The target was a putative repressor-like protein.

Target sequence: MSIISERIQEALYAKDMKQSDLVEKTGISKSSISTYISGAFEPKQKNLYKIAKALNVDPSWLIGNDVPMDMEGNGLFSNYELASFAVKIRNDLEAQQLLKIYYNELTKENRKLLIEIAKGLSGN

Starting antibody Fv, numbered sequentially along each chain: VH: QVHLEESGGGLVKPGGSLRLSCVASGFDFSRWDMSWIRQAPGKGLEWLSYINYNGDITSNADSMKGRFTISRDNARSSLYLQVHSLRVEDTAVYYCARIESLTSPPKSYVDHWGQGTLVTVSS VL: QSALTQPPSASGTPGQRVTISCSGSSSNIGAGFVHWYQQLPGTAPKLLIYSDRFRSSGVPDRFSGSRSGTSASLAISGLRSEDEADYYCAAGEKGKNNWVFGTGTKVTVL

Structure prediction before any mutation:
Amino acid sequence: MSIISERIQEALYAKDMKQSDLVEKTGISKSSISTYISGAFEPKQKNLYKIAKALNVDPSWLIGNDVPMDMEGNGLFSNYELASFAVKIRNDLEAQQLLKIYYNELTKENRKLLIEIAKGLSGN
Amino acid sequence: QVHLEESGGGLVKPGGSLRLSCVASGFDFSRWDMSWIRQAPGKGLEWLSYINYNGDITSNADSMKGRFTISRDNARSSLYLQVHSLRVEDTAVYYCARIESLTSPPKSYVDHWGQGTLVTVSS
Amino acid sequence: QSALTQPPSASGTPGQRVTISCSGSSSNIGAGFVHWYQQLPGTAPKLLIYSDRFRSSGVPDRFSGSRSGTSASLAISGLRSEDEADYYCAAGEKGKNNWVFGTGTKVTVL
């Protein structure tokens, strides 16, 4: 019943991951992962960081500190959604041009205006 | 211990304005998303506005669009809600709320509430 | 937008189990997590259950939550007089950066 075991279980649920996904992503043995999830043993620093990386959570959160779960803070997209968009953008010249204008040429005020225009076109 | 303390409520006439404040202590305010939530007397909870940890992203409930502006000052560990064009139906206790934000999919929740500040809109 | 639907009241005697339903739609409960807040008389709400079933720090095991489809449930086993409060469910809306709260349930201990 350690805080680490509870937070591993919480993170698996929040990220829609199974124990087997954690085994695969960390390379840690199935038996060790099982004992960390049950709380029979606590992971040491090396395995703790592997688990935090695989779950995409802040390792400080994982050990019980009062910090947000996710390292990147809140945005409109999850980390896996962002990774999916990155793949699409890599081969989409118009999207690349839009991002270049957005980051390199627009003021913060005009970025907000562009977003409102895009919402209007989408019906939001 | 996480503490959120609201202020700036009071009695105001319809059409008036107020600026609500919330001072945070006991945690690193600059790392946490925040919201304002209100509760009319004898009624349920209503989400009003959201701001992410660094202030780059804000969102308002559709019903509050154009009348409420959320902001934050991380150097002062403070959250604000500027409220304009107040109506009698805006009478409520206004709560400052700390948000645990989950990014996959959006699954965020309030993990700490302030004690609230009362806004009364009456002629 | 409509609130999540909860019964307006529920009651039990000490030691009984009380359940509170929370009904939503495919755009809120069906798309994400449900959270539960306890509001004791004259106080601010407090986080009770988050992400469907996880208890907030200091919340006793007799509180439990579940979600299925577009509905969720909070159960209080071994009901105690200190559980007399208003209880609210909450969920986010798909495609929006907002939350909806339930209509609230007043639990009375008889």

Every structure here was a model, and every statement about binding was predicted from a modeled interface rather than measured.

## Design 1: heavy R98Y and E100G

We began with two edits in CDR-H3, heavy R98Y and E100G, and computed binding went down sharply. In the starting design, heavy R98 made a salt bridge with target D66, and heavy E100 hydrogen-bonded to the backbone of target M69. The variant could not be placed on the target with any confidence. Tyrosine lacks the positive charge and glycine has no side chain, so either loss may have mattered. The starting design remained the current lead.

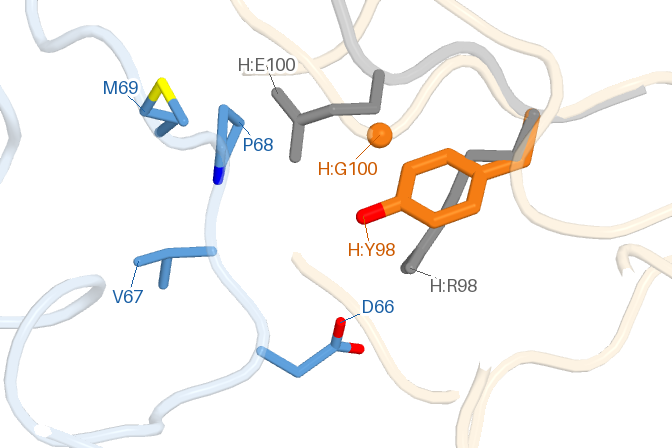
Heavy R98Y and E100G are laid onto the earlier pose near target D66, V67, P68 and M69, with old side chains gray, new ones orange and target residues blue. The close-ups each come from a single predicted structure, whose polar contacts are dashed; the description keeps to bonds found in a majority of the models.

## Design 2: heavy D33P

With heavy D33P, in CDR-H1, computed binding went up. The aspartate had only grazed target N74, and the proline made no lasting contact, so contacts did not explain the gain. Perhaps proline steadied the loop, or perhaps it helped to remove a negative charge near an acidic surface. This design became the current lead.

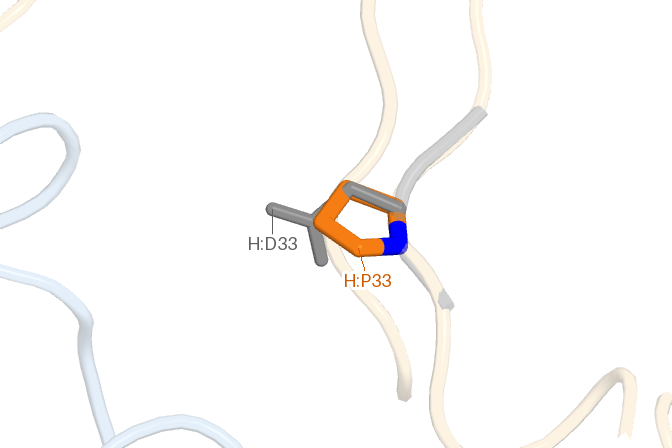
Heavy D33P is shown with the old binder laid onto the new pose, and no target residue is close enough to be drawn.

## Design 3: heavy L102W and light R53V

Next came heavy L102W and light R53V, which sent computed binding down. In CDR-H3, heavy L102 had rested against target M69, and the tryptophan reached further, adding target E10, A11, A14 and W61. The backbone of light G95 also gained a hydrogen bond to target Y80. In CDR-L2, however, the valine gave up the packing of light R53 against target Y13. That loss may have outweighed the gains, or the bulky ring may have fitted poorly. Neither edit was kept.

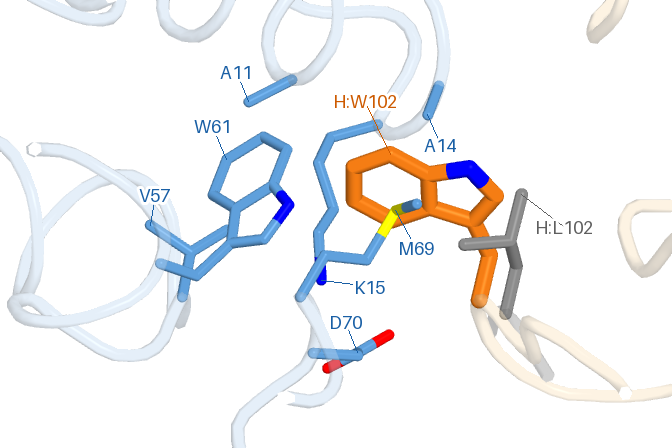
Heavy L102W is shown among target A11, A14, K15, V57, W61, M69 and D70.

## Design 4: heavy I57L and light F33G

Heavy I57L was paired with light F33G, and computed binding fell. The CDR-H2 leucine touched target E81, where the isoleucine had made no stable contact, and light N97 picked up a hydrogen bond to target Y80. But light F33, in CDR-L1, had lain against Y13 and A14 on a target helix, and glycine left nothing to cover them. Losing that ring was the likelier cost, and the current lead stood.

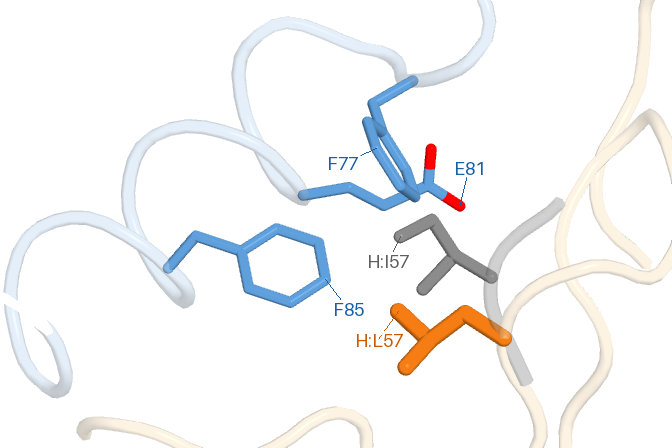
Heavy I57L appears beside target F77, E81 and F85.

## Design 5: light F54L and N97F

For light F54L with light N97F, computed binding went down. The CDR-L2 phenylalanine had covered target E10 and Y13, whereas leucine reached only E10. In CDR-L3, the new light F97 settled against target Y80, where the asparagine had no lasting partner. Aromatic contact with Y80 seemed a poor trade for contact with Y13, though the edits were not tested separately. Both were dropped.

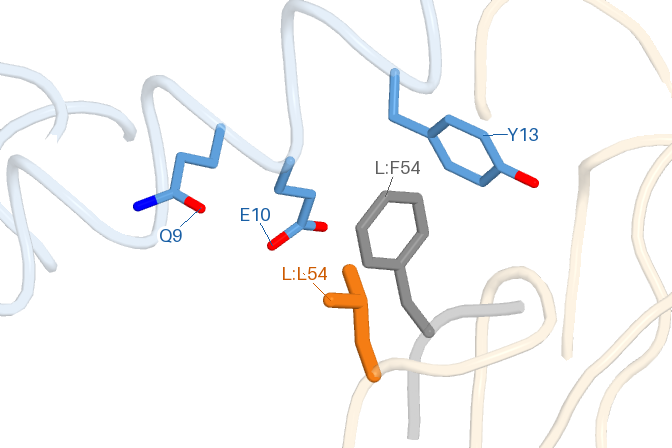
Light F54L is drawn with target Q9, E10 and Y13.

## Design 6: heavy Y53K and E100H

Heavy Y53K and E100H together raised computed binding. In CDR-H2, the tyrosine had leaned on target G75 and hydrogen-bonded to its backbone, while the lysine formed a salt bridge with target E72. Heavy H100 only brushed target W61, V67, P68 and M69, without the glutamate's hydrogen bond in this model. Adding a positive charge and removing a negative one plausibly suited a target loop carrying D66, D70 and E72. Neither edit could take the credit alone, and both joined heavy D33P in the current lead.

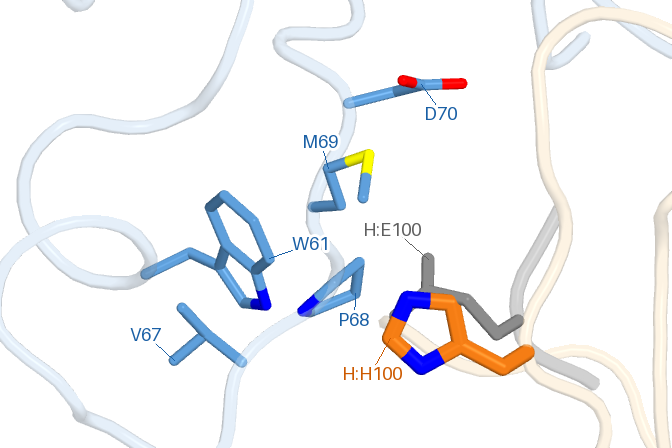
Heavy E100H is shown against target W61, V67, P68, M69 and D70.

## Design 7: heavy P105Y and light F33I

When heavy P105Y was combined with light F33I, computed binding dropped. The CDR-H3 tyrosine lay against target Y80, as the proline had, and heavy H100 gained packing on target M69. Light I33, though, scarcely reached target A14 and lost Y13. Taken with the earlier glycine, this suggested that the position needed a broad ring, although losing the proline could also have hurt. The current lead was unchanged.

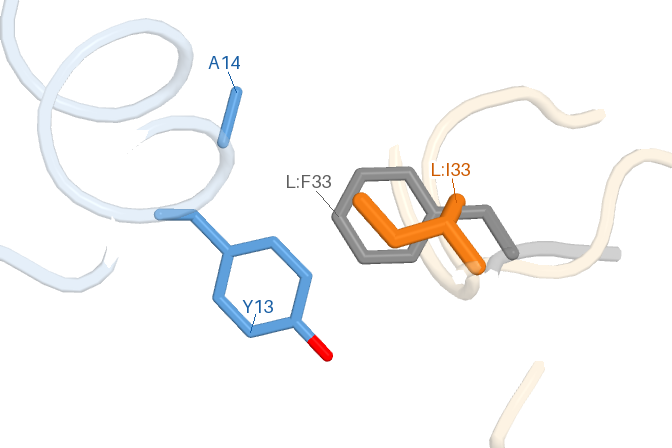
Light F33I sits beside target Y13 and A14.

## Design 8: light Y50I and S51H

The neighboring edits light Y50I and S51H lowered computed binding. Light Y50, a framework residue just before CDR-L2, had both packed against target E10 and hydrogen-bonded to it. Isoleucine, with no hydroxyl, barely reached it. The serine had only skimmed target Y13, but light H51 took over the bond to E10 and packed against E10 and Y13. Elsewhere, heavy H100 gained packing on target P68 and M69, while heavy T103 lost target K15. The histidine apparently could not make up for the tyrosine, and the pair was set aside.

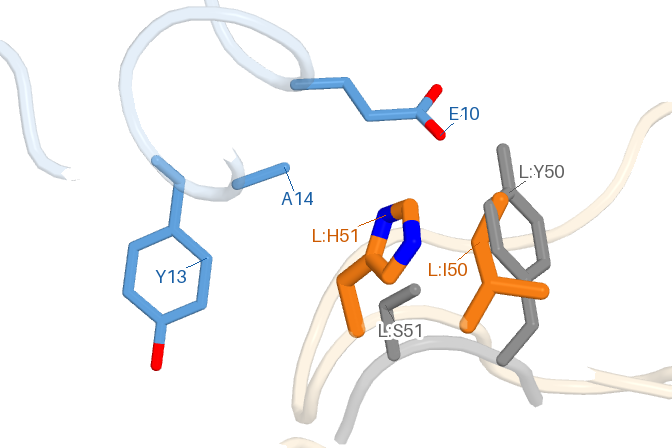
Light Y50I and S51H are drawn near target E10, Y13 and A14.

## Design 9: light Y50D

Light Y50D, made alone, took computed binding down. The tyrosine's packing and hydrogen bond were gone, and a carboxylate now sat close to target E10. Repulsion between like charges probably added to the cost of losing the ring and its hydroxyl. The current lead kept its tyrosine.

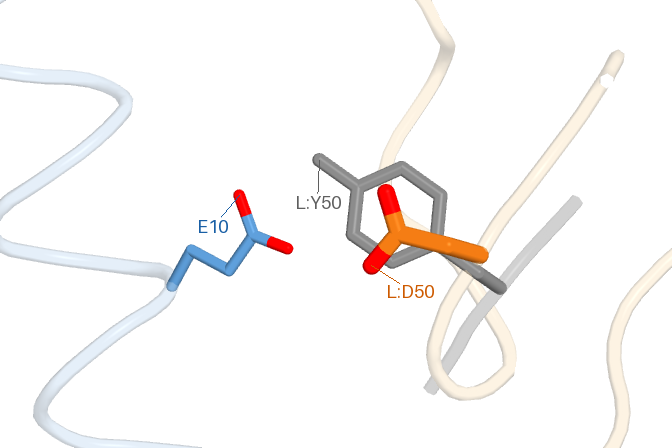
Light Y50D is shown next to target E10.

## Design 10: heavy N54I

After heavy N54I, in CDR-H2, computed binding stayed about level. The asparagine had just touched target G75, and the isoleucine nestled against target F77. That was a reasonable hydrophobic pairing, but it seemed to add little, and the edit was not carried forward.

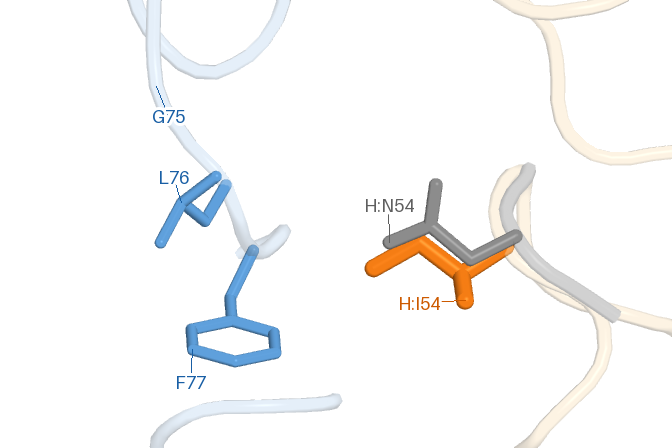
Heavy N54I appears with target G75, L76 and F77.

## Design 11: heavy T103K

Heavy T103K, in CDR-H3, left computed binding essentially unchanged. The threonine had packed against target K15, while the lysine only grazed target D70 and Y80, with no salt bridge. The backbone of light N97 gained a hydrogen bond to Y80. These small gains and losses may have canceled, and the current lead stayed in place.

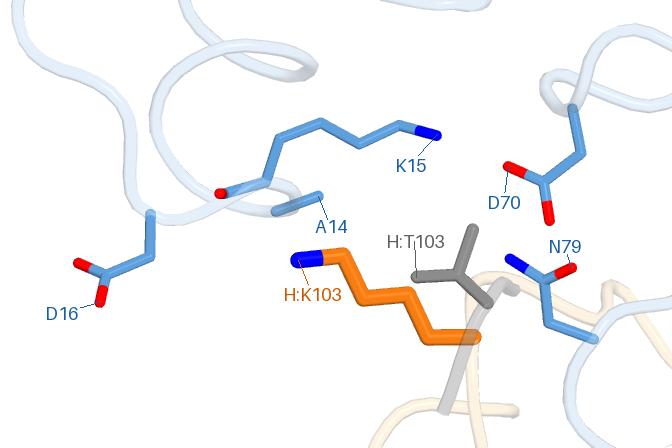
Heavy T103K is shown near target A14, K15, D16, D70 and N79.

## Design 12: heavy S104E and light S51V

With heavy S104E and light S51V, computed binding hardly moved. In CDR-H3, the glutamate lost the serine's faint contact with target Y80, and heavy K107 lost its hydrogen bond to the backbone of target A14. Meanwhile, light V51 packed against target Y13, which the serine had only brushed. It looked like an even exchange, and neither edit was retained.

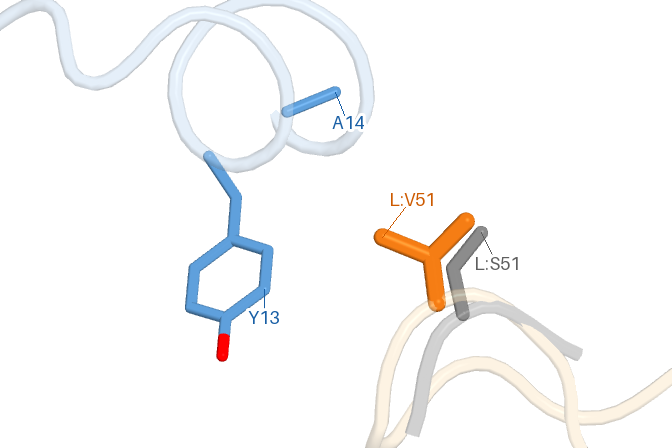
Light S51V is drawn beside target Y13 and A14.

## Design 13: heavy T103K and Y109R

Heavy T103K returned, this time with heavy Y109R, and computed binding went up. Heavy K103 traded the threonine's contact with target K15 for packing against target D70 and a backbone hydrogen bond to it. Heavy H100 also gained packing on target P68. Heavy Y109, further along CDR-H3, had lightly touched target E10, and the arginine held no steady contact.

Since T103K alone had made little difference, the gain pointed to Y109R or to the combination. The arginine may have shifted the loop or added attraction to the acidic site from a distance. Both edits entered the current lead.

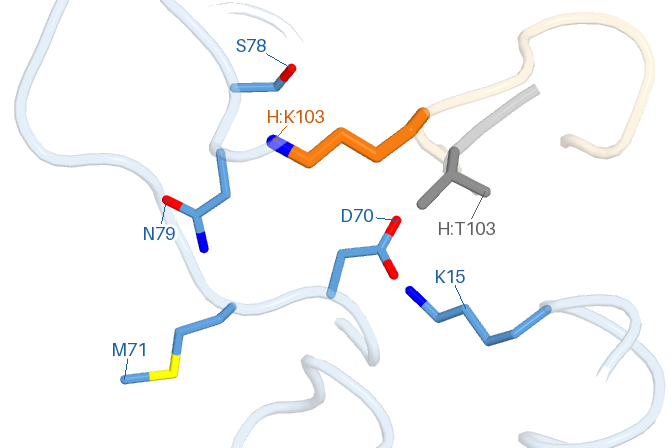
Heavy T103K is shown among target K15, D70, M71, S78 and N79.

## Design 14: heavy H100I and light F54L

Heavy H100I with light F54L brought computed binding down steeply. In the current lead, heavy H100 packed against target P68 and hydrogen-bonded to the backbone of target M69, while light F54 covered target Q9, E10 and Y13. The variant yielded no reliable model of the complex.

Light F54L had appeared earlier in a milder decline, which cast suspicion on the isoleucine. Heavy position 100 had worked with glutamate or histidine, while both glycine and isoleucine accompanied large losses. It may therefore have needed a polar side chain, though it was never changed alone. Both edits were discarded.

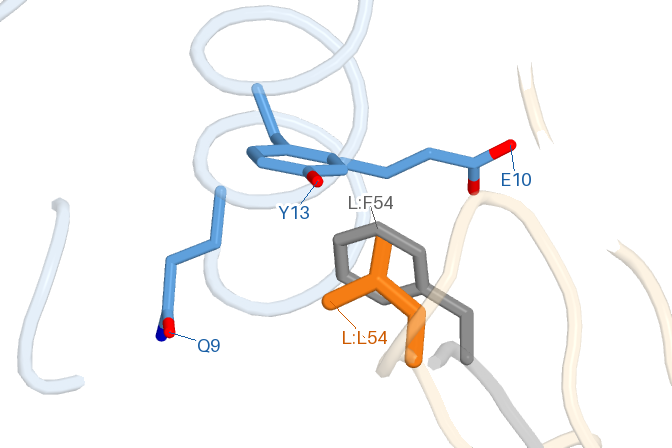
Light F54L is shown facing target Q9, E10 and Y13.

## Design 15: heavy P105K

Heavy P105K produced no appreciable change in computed binding. In the current lead, this CDR-H3 proline no longer had a steady contact with the target, and the lysine found none either. Extra positive charge apparently did not help at every position, and the edit was left out.

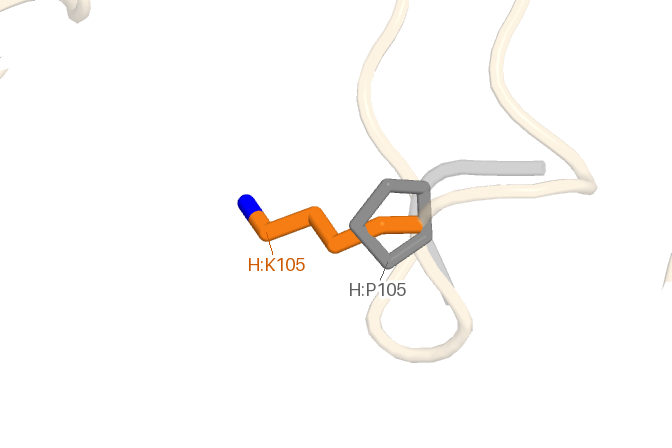
Heavy P105K is shown with no target residue close enough to be drawn.

## What the predictions favored

The best design overall was design 13, carrying heavy D33P, Y53K, E100H, T103K and Y109R with an unchanged light chain. Its interface was modeled with confidence, and its computed binding was far above that of the start.

Final sequence: VH: QVHLEESGGGLVKPGGSLRLSCVASGFDFSRWPMSWIRQAPGKGLEWLSYINKNGDITSNADSMKGRFTISRDNARSSLYLQVHSLRVEDTAVYYCARIHSLKSPPKSRVDHWGQGTLVTVSS VL: QSALTQPPSASGTPGQRVTISCSGSSSNIGAGFVHWYQQLPGTAPKLLIYSDRFRSSGVPDRFSGSRSGTSASLAISGLRSEDEADYYCAAGEKGKNNWVFGTGTKVTVL

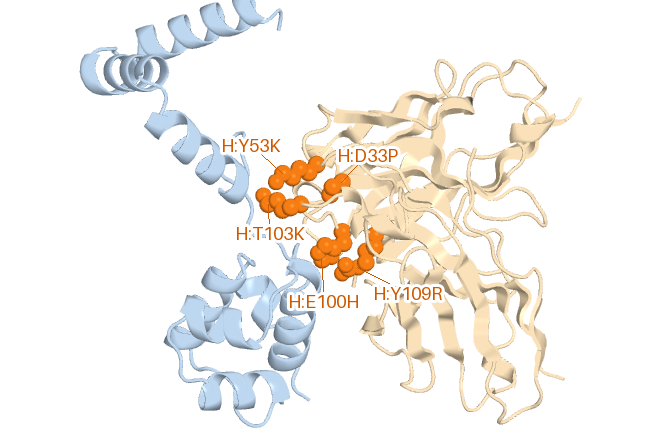
The whole final complex is shown with the target pale blue, the binder pale orange and the side chains that differ from the start as orange spheres.

Along the target's acidic loops, the predictions favored positive partners: heavy R31 for target D58 and E72, heavy K53 for E72, and heavy R98 for D66. Heavy W32 and L102 supplied hydrophobic cover for target V67, P68 and M69. A polar side chain at heavy 100 bonded to the M69 backbone, and heavy K103 lay against target D70. Heavy P33 and R109 belonged to the favored design without steady contacts of their own.

On the target helix, the predictions favored aromatic rings: light F33 over Y13 and A14, light F54 over Q9, E10 and Y13, and light Y50 with its hydrogen bond to E10. Light D52 and R53 also held target Y13, and heavy K107 bonded to the A14 backbone.

The predictions argued against shrinking those rings, placing an acid beside target E10, or stripping polar side chains from heavy 98 and 100. New contacts out toward target F77, Y80 and E81 never came with a rise in computed binding, so the better prospect was to preserve the aromatic cover on the helix and complement the charges of the loops.